# Mutating a minibinder at the surface of CheW

An isoleucine on a β-strand of CheW, next to an aspartate, offers a binder a hydrophobic side chain and a negative charge side by side. CheW, the target here, is a bacterial chemotaxis protein, and the binder is a helical miniprotein of 94 residues. All structures and binding effects were computed, and none was measured.

Target sequence: MTVPRIEAEDRDLVLFRSGDLLCGIDVARVQEINRNLDITVVHRAPDYVRGVLNLRGQLLTVIDLRRKLGMESVSIDSNMRVVVVRRDGVEVGLLVDQIVDIITADSLNTEPPPANVAGVGGIFFSAVYKMETALAAVLDLDRVLEK

Starting binder: HKFTSAELTQGLGAMYKYLRLATAAVKALGDSPENRALVAESEEARAEAKGALLELYQSDDDGDSEQFRRIRRKYRAVRRKVRELGLDEFVRNQ

The predicted pose of the binder on its target:
């Protein structure tokens, strides 16, 4: 007796908003979510870098997800969070507008991303998940954290 | 002992994934009163883990170590029964 293959390929996603876009990443990729929004601007950094913050005595680079996806930056507000992820052994923060939910994305409703997702190039996403009332765009963290 | 946000995030996340896979594995064994009860126990623990994660992610609080310990006890009870069925290694390797 074996676990059905479709259920084993399902993904647990943290859903969050960047502007009007509903995004997701695998729960397993989240190291923590940080409420400290005291981000220090780094002059001469790329425009998608919101700045750095102090996470337990270490500097954490914070990527502005809006800017990375080609949207305008907005002023920090209290609903925003920094999602800490790890790439190649290095922790990086991703500034998001609001944490929305945690869901299980079944593989039957998961599709490759189209060339364009709500005005954003599909290269930033690894999949789209079709929900009853919304579409969640699963981030490709390698592309989002690139450069 | 007070758990850090990172410990709570990673611990709750791991339990959340395990409990989904455990539910699937137990369902694949077939329908019995014992298997239905274990599925219900697993789903209850998983719903609590989801609630704790969302609370941690959305609130201004550092997290609740007592809540985490309660969820971990439920997770461990489920995992023990999954192990008795011989399914623990299969679930962990998914």
């Amino acid at each position: 007796m074996t676990v059905p293959r479709i259920e084993a390929e399902d993904r647990d996603l943290v859903l969050f908003r960047s502007g009007d876009l509903l995004c997701g990443i695998d729960v397993a990729r989240v190291q923590e979510i940080n409420r400290n929004l005291d981000i220090t601007v780094v002059h001469r950094a790329p425009d998608y870098v919101r700045g750095v913050l102090n996470l337990r005595g270490q500097l954490l680079t914070v990527i502005d997800l809006r800017r990375k996806l080609g949207m305008e930056s907005v002023s920090i507000d209290s609903n925003m969070r920094v999602v800490v992820v790890r790439r190649d052994g290095v922790e990086v923060g991703l500034l998001v507008d609001q944490i929305v939910d945690i869901i299980t994305a079944d593989s039957l409703n998961t599709e490759p991303p189209p060339a364009n997702v709500a005005g954003v190039g599909g290269i930033f996403f690894s999949a789209v998940y079709k929900m009853e009332t919304a579409l969640a765009a699963v981030l490709d963290l390698d592309r989002v954290l690139e450069k | 002992h007070k758990f850090t946000s990172a410990e709570l995030t990673q611990g709750l996340g791991a339990m959340y994934k395990y409990l989904r896979l455990a539910t699937a594995a137990v369902k694949a064994l077939g329908d019995s009163p014992e298997n239905r009860a274990l599925v219900a126990e697993s789903e209850e623990a998983r719903a609590e883990a989801k609630g704790a994660l969302l609370e941690l992610y959305q609130s201004d609080d550092d997290g609740d170590s007592e809540q985490f310990r309660r969820i971990r006890r439920k997770y461990r009870a489920v995992r023990r029964k999954v192990r008795e069925l011989g399914l623990d290694e299969f679930v962990r390797n998914q």

In the starting model, the binder's helix 1 ran past CheW V30 to E32 and D12 toward the target's N-terminus. Helix 2 lay against CheW I99, D101 and I102, and the following loop reached CheW R35. Each mutant was compared with the parent sequence, meaning the best design up to that point. Mutations always refer to the binder, and target residues are marked as such.

## 1. G13I

G13, in helix 1, only grazed CheW V27. Isoleucine here was predicted to be deleterious. It did pack against V27, and binder Q10 gained a hydrogen bond to the backbone of target V30, but binder T9 and Q10 lost their packing on target V30 and Q31, respectively. The branched side chain may have nudged the helix out of place.

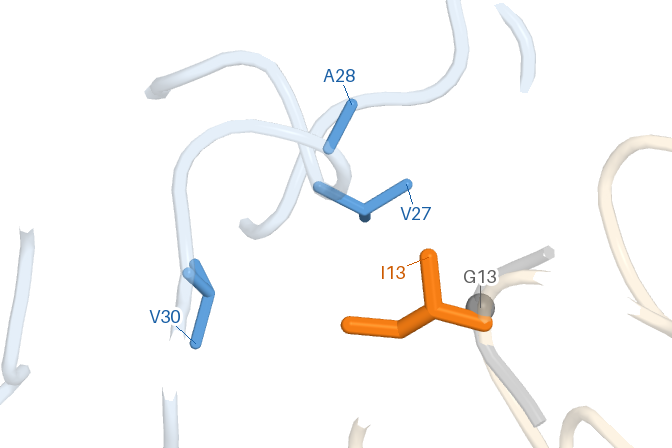
G13I near CheW V27, A28 and V30, with the old residue in gray, the new one in orange and target residues in blue. In every panel, a dashed line is a polar contact in that particular model; the description keeps to bonds found in a majority of the models.

## 2. A6E

A6, early in helix 1, rested on CheW E32. The change to glutamate was predicted to be neutral. It formed salt bridges with target R56 and R86 but also sat near target E32 and E91, so attraction and repulsion may have cancelled.

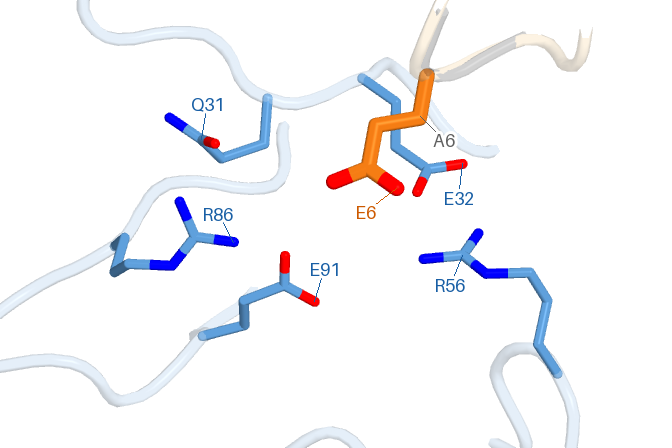
A6E with CheW Q31, E32, R56, R86 and E91.

## 3. K50D+L54P

In helix 2, K50 formed a salt bridge with CheW D101, hydrogen-bonded to the backbone of target I102 and packed on that residue. L54 leaned on the same pair. With both replaced, the modelled interaction got much weaker, and no reliable binding pose emerged. Aspartate would face a like charge and proline tends to break helices, but their effects could not be separated.

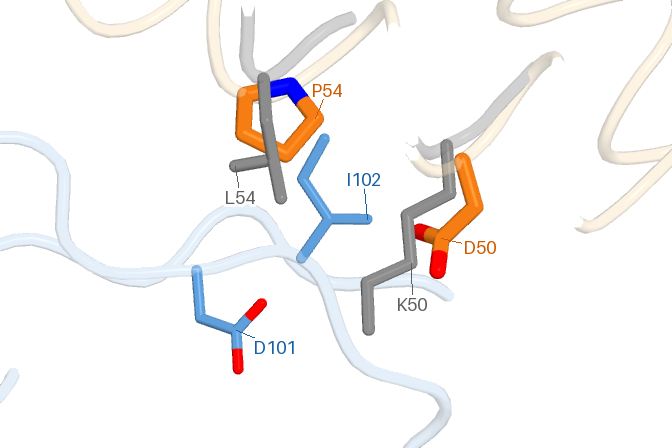
K50D+L54P laid onto the parent's pose, beside CheW D101 and I102.

## 4. L53Q

L53, also in helix 2, packed against CheW I102. Glutamine was predicted to be strongly deleterious. It still touched I102, but binder Y16 no longer did, and binder R20 lost its hydrogen bond to the backbone of target D10. A polar amide probably fitted poorly in the hydrophobic cluster around the isoleucine.

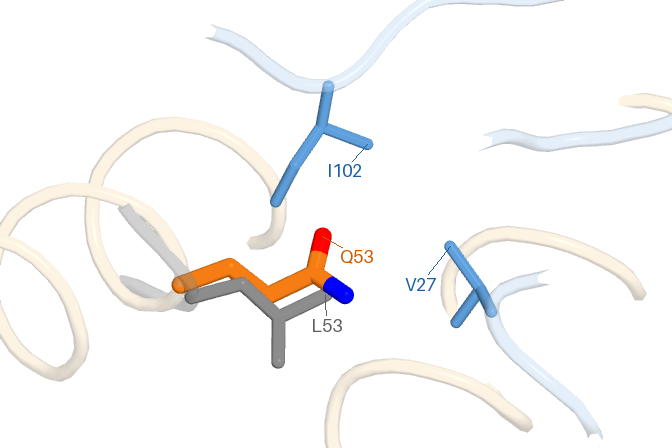
L53Q with CheW V27 and I102.

## 5. Q94W

Q94, the binder's last residue, brushed CheW A8. Tryptophan made the modelled interaction weaker, even though it packed on target V3 and A8. The contacts did not explain the loss.

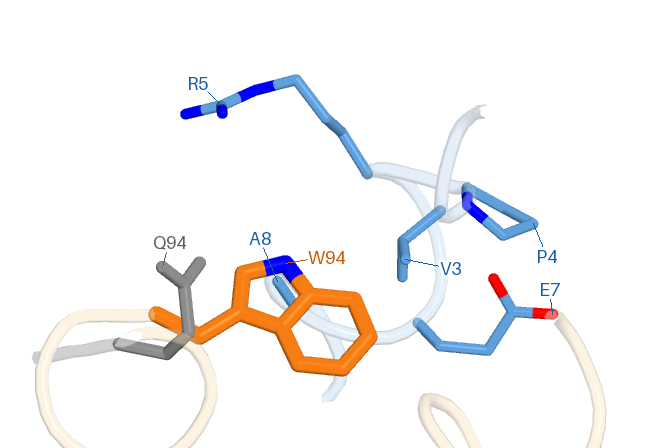
Q94W with CheW V3, P4, R5, E7 and A8.

## 6. D61S

D61, in the loop after helix 2, made only glancing contact with CheW R35. Serine left the modelled interaction essentially unchanged and touched R35 just as lightly. This aspartate's charge apparently contributed little, despite the nearby arginine.

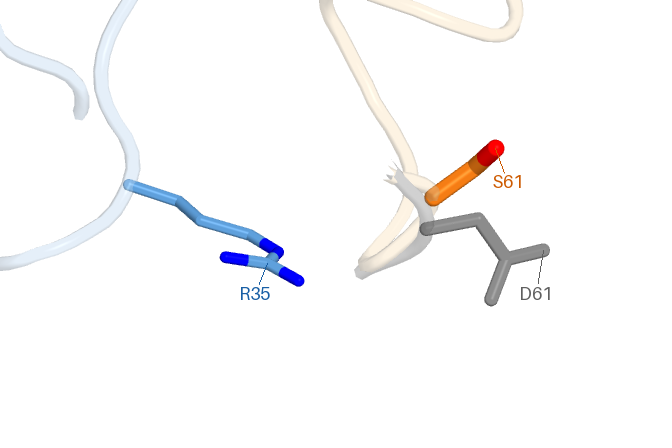
D61S beside CheW R35.

## 7. A25R+K50E

A25, in helix 1, hardly reached CheW V3, while K50 engaged target D101 and I102. The double mutation was predicted to be deleterious. R25 hydrogen-bonded to the backbone of target P4, but E50 gave up the lysine's contacts and put a negative charge near D101. Binder R46 also lost its salt bridge with target D12. Charge reversal seemed the likelier cause, though neither mutation was tested alone.

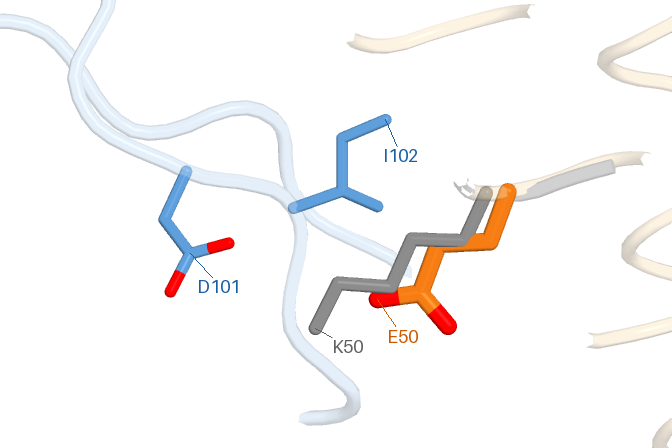
K50E with CheW D101 and I102.

## 8. D61F

This mutant placed an aromatic ring at D61, on the fringe of CheW R35. The predicted effect was neutral. F61 hydrogen-bonded to R35 through its backbone, which needs no particular side chain. Together with the serine result, this suggested a permissive position.

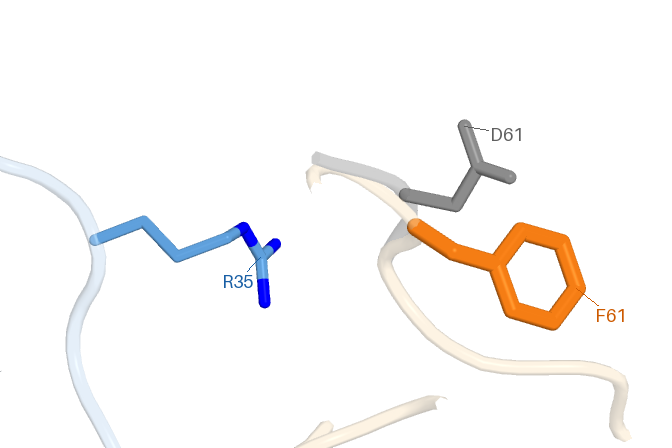
D61F beside CheW R35.

## 9. Q58T

Q58, at the end of helix 2, packed on CheW I99 and hydrogen-bonded to that residue's backbone, while its own backbone bonded to target R81. With threonine, the modelled interaction was about as strong as before. The packing and the bond to R81 survived, and the lost bond to I99 appeared dispensable.

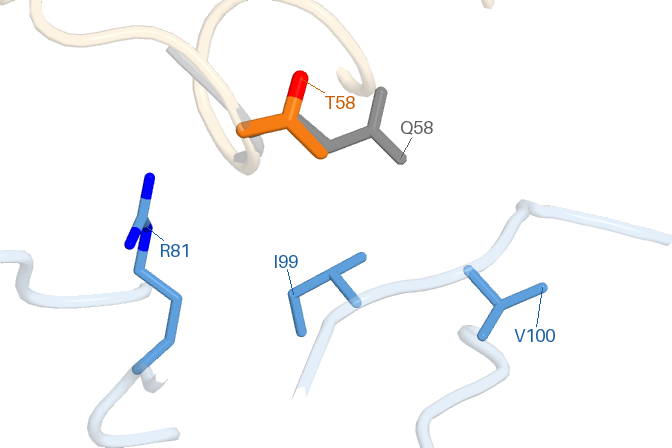
Q58T with CheW R81, I99 and V100.

## 10. A6L

Leucine was next to replace A6, which lay against CheW E32. This mutation was predicted to be neutral. L6 packed on target Q31 instead, while binder Q10 stopped doing so. The extra bulk seemed to trade one contact for another.

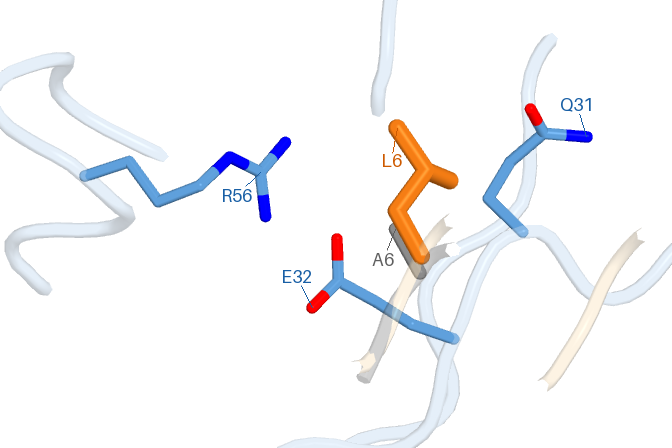
A6L with CheW Q31, E32 and R56.

## 11. A6K+Q10T

Here A6, beside CheW E32, changed along with Q10, which packed on target Q31 and hydrogen-bonded to its backbone. Predicted binding held steady. K6 packed on target Q31 and E32 and formed a salt bridge with target E91, but approached the like charge of target R86. T10 kept the packing without the hydrogen bond. The mixed charges around position 6 may explain why neither glutamate nor lysine brought a gain.

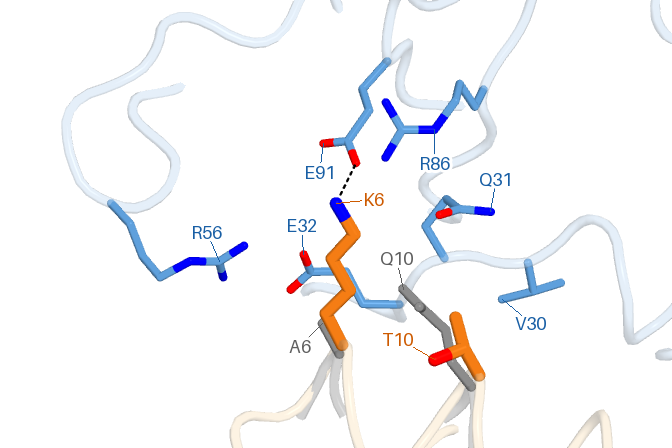
A6K+Q10T with CheW V30, Q31, E32, R56, R86 and E91.

## 12. T23I

T23, in helix 1, had no persistent contact with CheW. Isoleucine was predicted to be neutral. It made no lasting contact either, so its hydrophobic surface presumably had nothing on the target to cover.

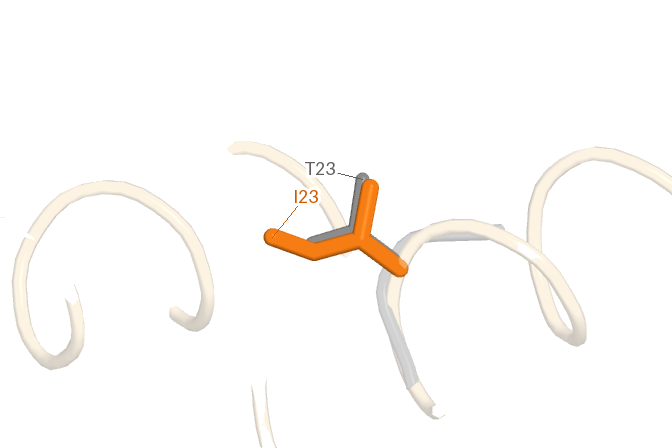
T23I, with no CheW residue close enough to be drawn.

## 13. L53I

L53, against CheW I102, was exchanged for its isomer. The modelled interaction got weaker, though less severely than with glutamine. I53 still packed on I102, so the contacts offered little explanation. Shape probably mattered as well as hydrophobicity: isoleucine branches closer to the backbone and suits helices less well than leucine.

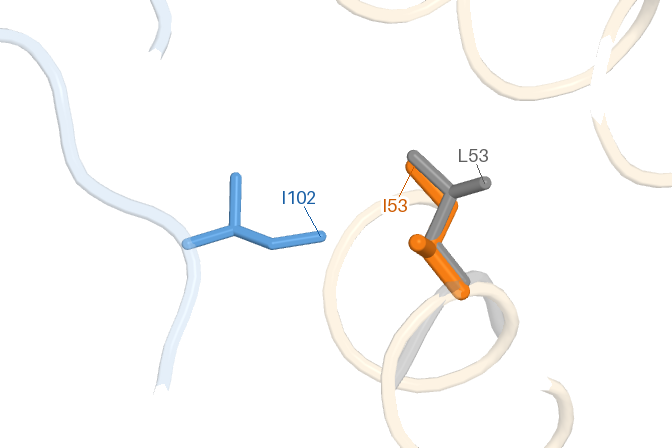
L53I against CheW I102.

## 14. R46L+D62N

R46, in helix 2, formed a salt bridge with CheW D12 and a hydrogen bond with target T104. Loop residue D62 paired with target R35. Removing both charges was predicted to be deleterious. L46 had no stable target contact, N62 held R35 only by a hydrogen bond, and binder R20 lost its contacts with target D10. Either missing salt bridge could have been responsible.

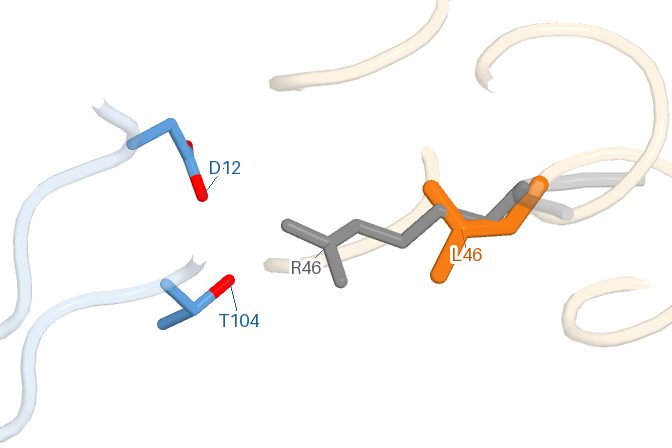
R46L with CheW D12 and T104.

## 15. A28H

A28, late in helix 1, packed on CheW M1. Histidine made no appreciable difference to the modelled interaction. It packed on target P4 instead, suggesting that the target's N-terminal segment could rearrange at little cost.

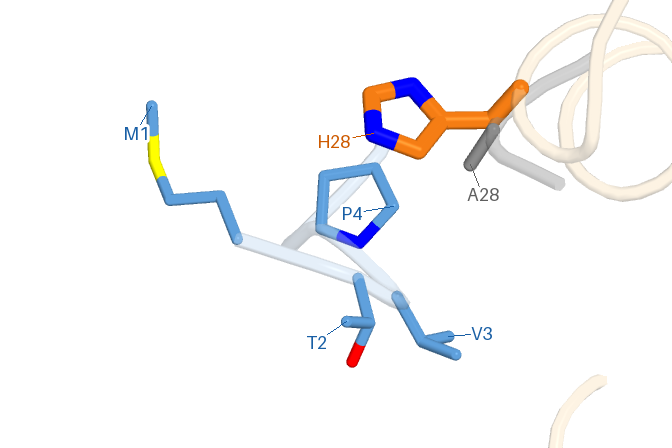
A28H with CheW M1, T2, V3 and P4.

## 16. S5D+F90L

S5, near the start of helix 1, lightly touched CheW E32 and I33, and F90, in helix 4, packed on target V3. The pair of mutations was predicted to be beneficial, and this mutant became the parent sequence.

D5 formed a salt bridge with target R35. L90 packed on target P4 and I6, and binder A28 and L87 also settled against P4. Similar N-terminal packing had appeared in neutral mutants, which made the salt bridge an attractive explanation, but neither mutation was isolated. Binder R20 lost its hydrogen bond to the backbone of target E7, as it had in both neutral and deleterious mutants, so that bond was a poor guide to outcome.

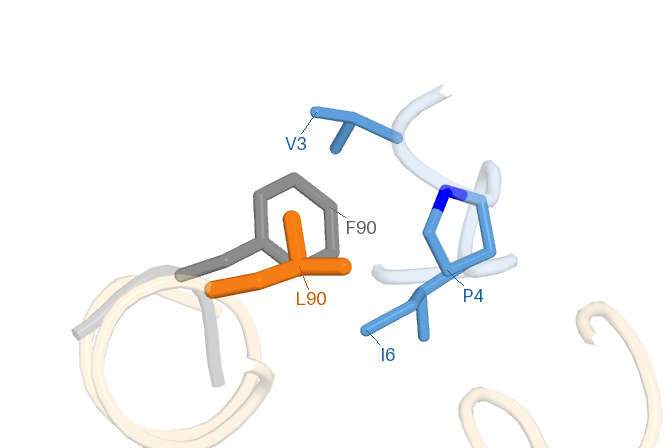
F90L with CheW V3, P4 and I6.

## 17. A28S

In the new parent, A28 rested on CheW P4. Serine was predicted to be neutral. It only skimmed target T2 and P4, and binder L87 and L90 lost their packing on P4. Those contacts apparently carried little weight.

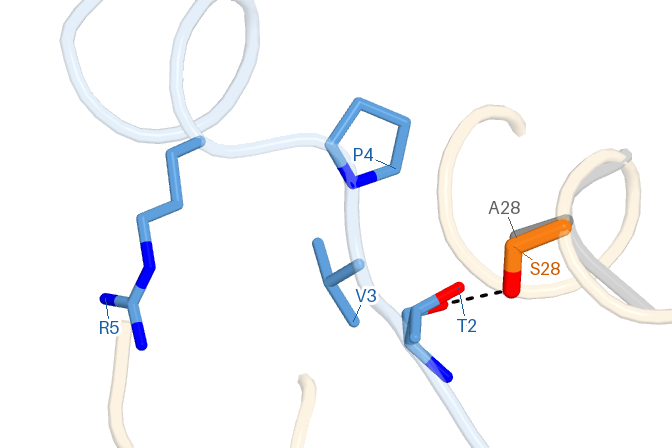
A28S with CheW T2, V3, P4 and R5.

## 18. Y57F

Y57, in helix 2, packed among CheW V14, I33, I99 and I102, with a backbone hydrogen bond to target R81. Removing its hydroxyl made the modelled interaction stronger, and the mutation was kept. F57 retained all the same partners. A plausible reason for the gain was that phenylalanine filled this hydrophobic patch without paying to strip water from a polar group.

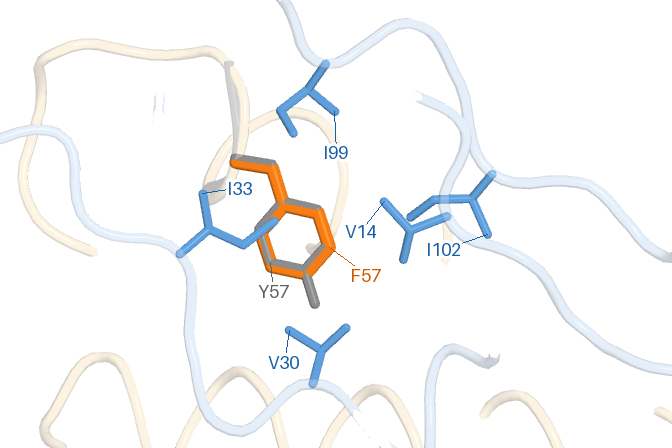
Y57F with CheW V14, V30, I33, I99 and I102.

## The resulting design

The best design combined S5D+F90L with Y57F. It was predicted to bind far better than the starting binder, and its interface was modelled with confidence.

Final binder: HKFTDAELTQGLGAMYKYLRLATAAVKALGDSPENRALVAESEEARAEAKGALLELFQSDDDGDSEQFRRIRRKYRAVRRKVRELGLDELVRNQ

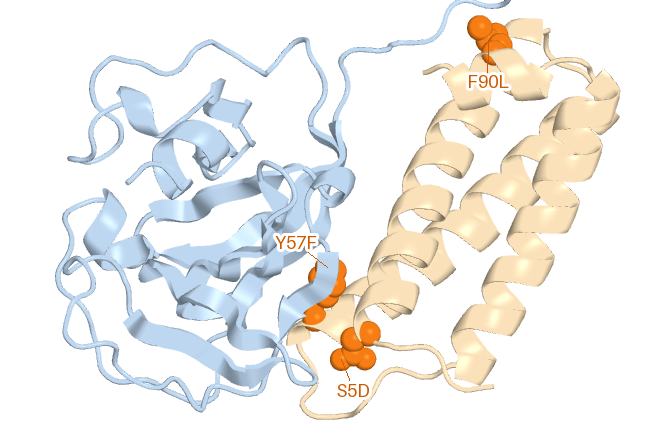
The final complex, with CheW in pale blue, the binder in pale orange and the side chains that differ from the start as orange spheres.

## What CheW asks of a binder

The predictions favor a well-fitted hydrophobic center. Binder position 57 did better with phenylalanine than tyrosine against target V14, I33, I99 and I102. Position 53 preferred leucine to glutamine or isoleucine. Binder Y16 and L54 completed the packing around target I102.

Around that center, the predictions favor complementary charges: binder K50 opposite target D101, binder R20 and R46 opposite target D12, and binder D5 and D62 opposite target R35. This support is less direct, since R20 was never mutated and the others changed only in double mutants. Leucine at binder position 90 likewise came only with D5, and in the final model it lay against target V3.

Binder positions 6, 23, 28, 58 and 61 tolerated the substitutions tried, with no predicted gain. The models argue against a polar or β-branched residue at 53, isoleucine at 13 and tryptophan at 94. With less certainty, they also discourage an acid at 50, proline at 54 and removing the charges at 46 and 62 together.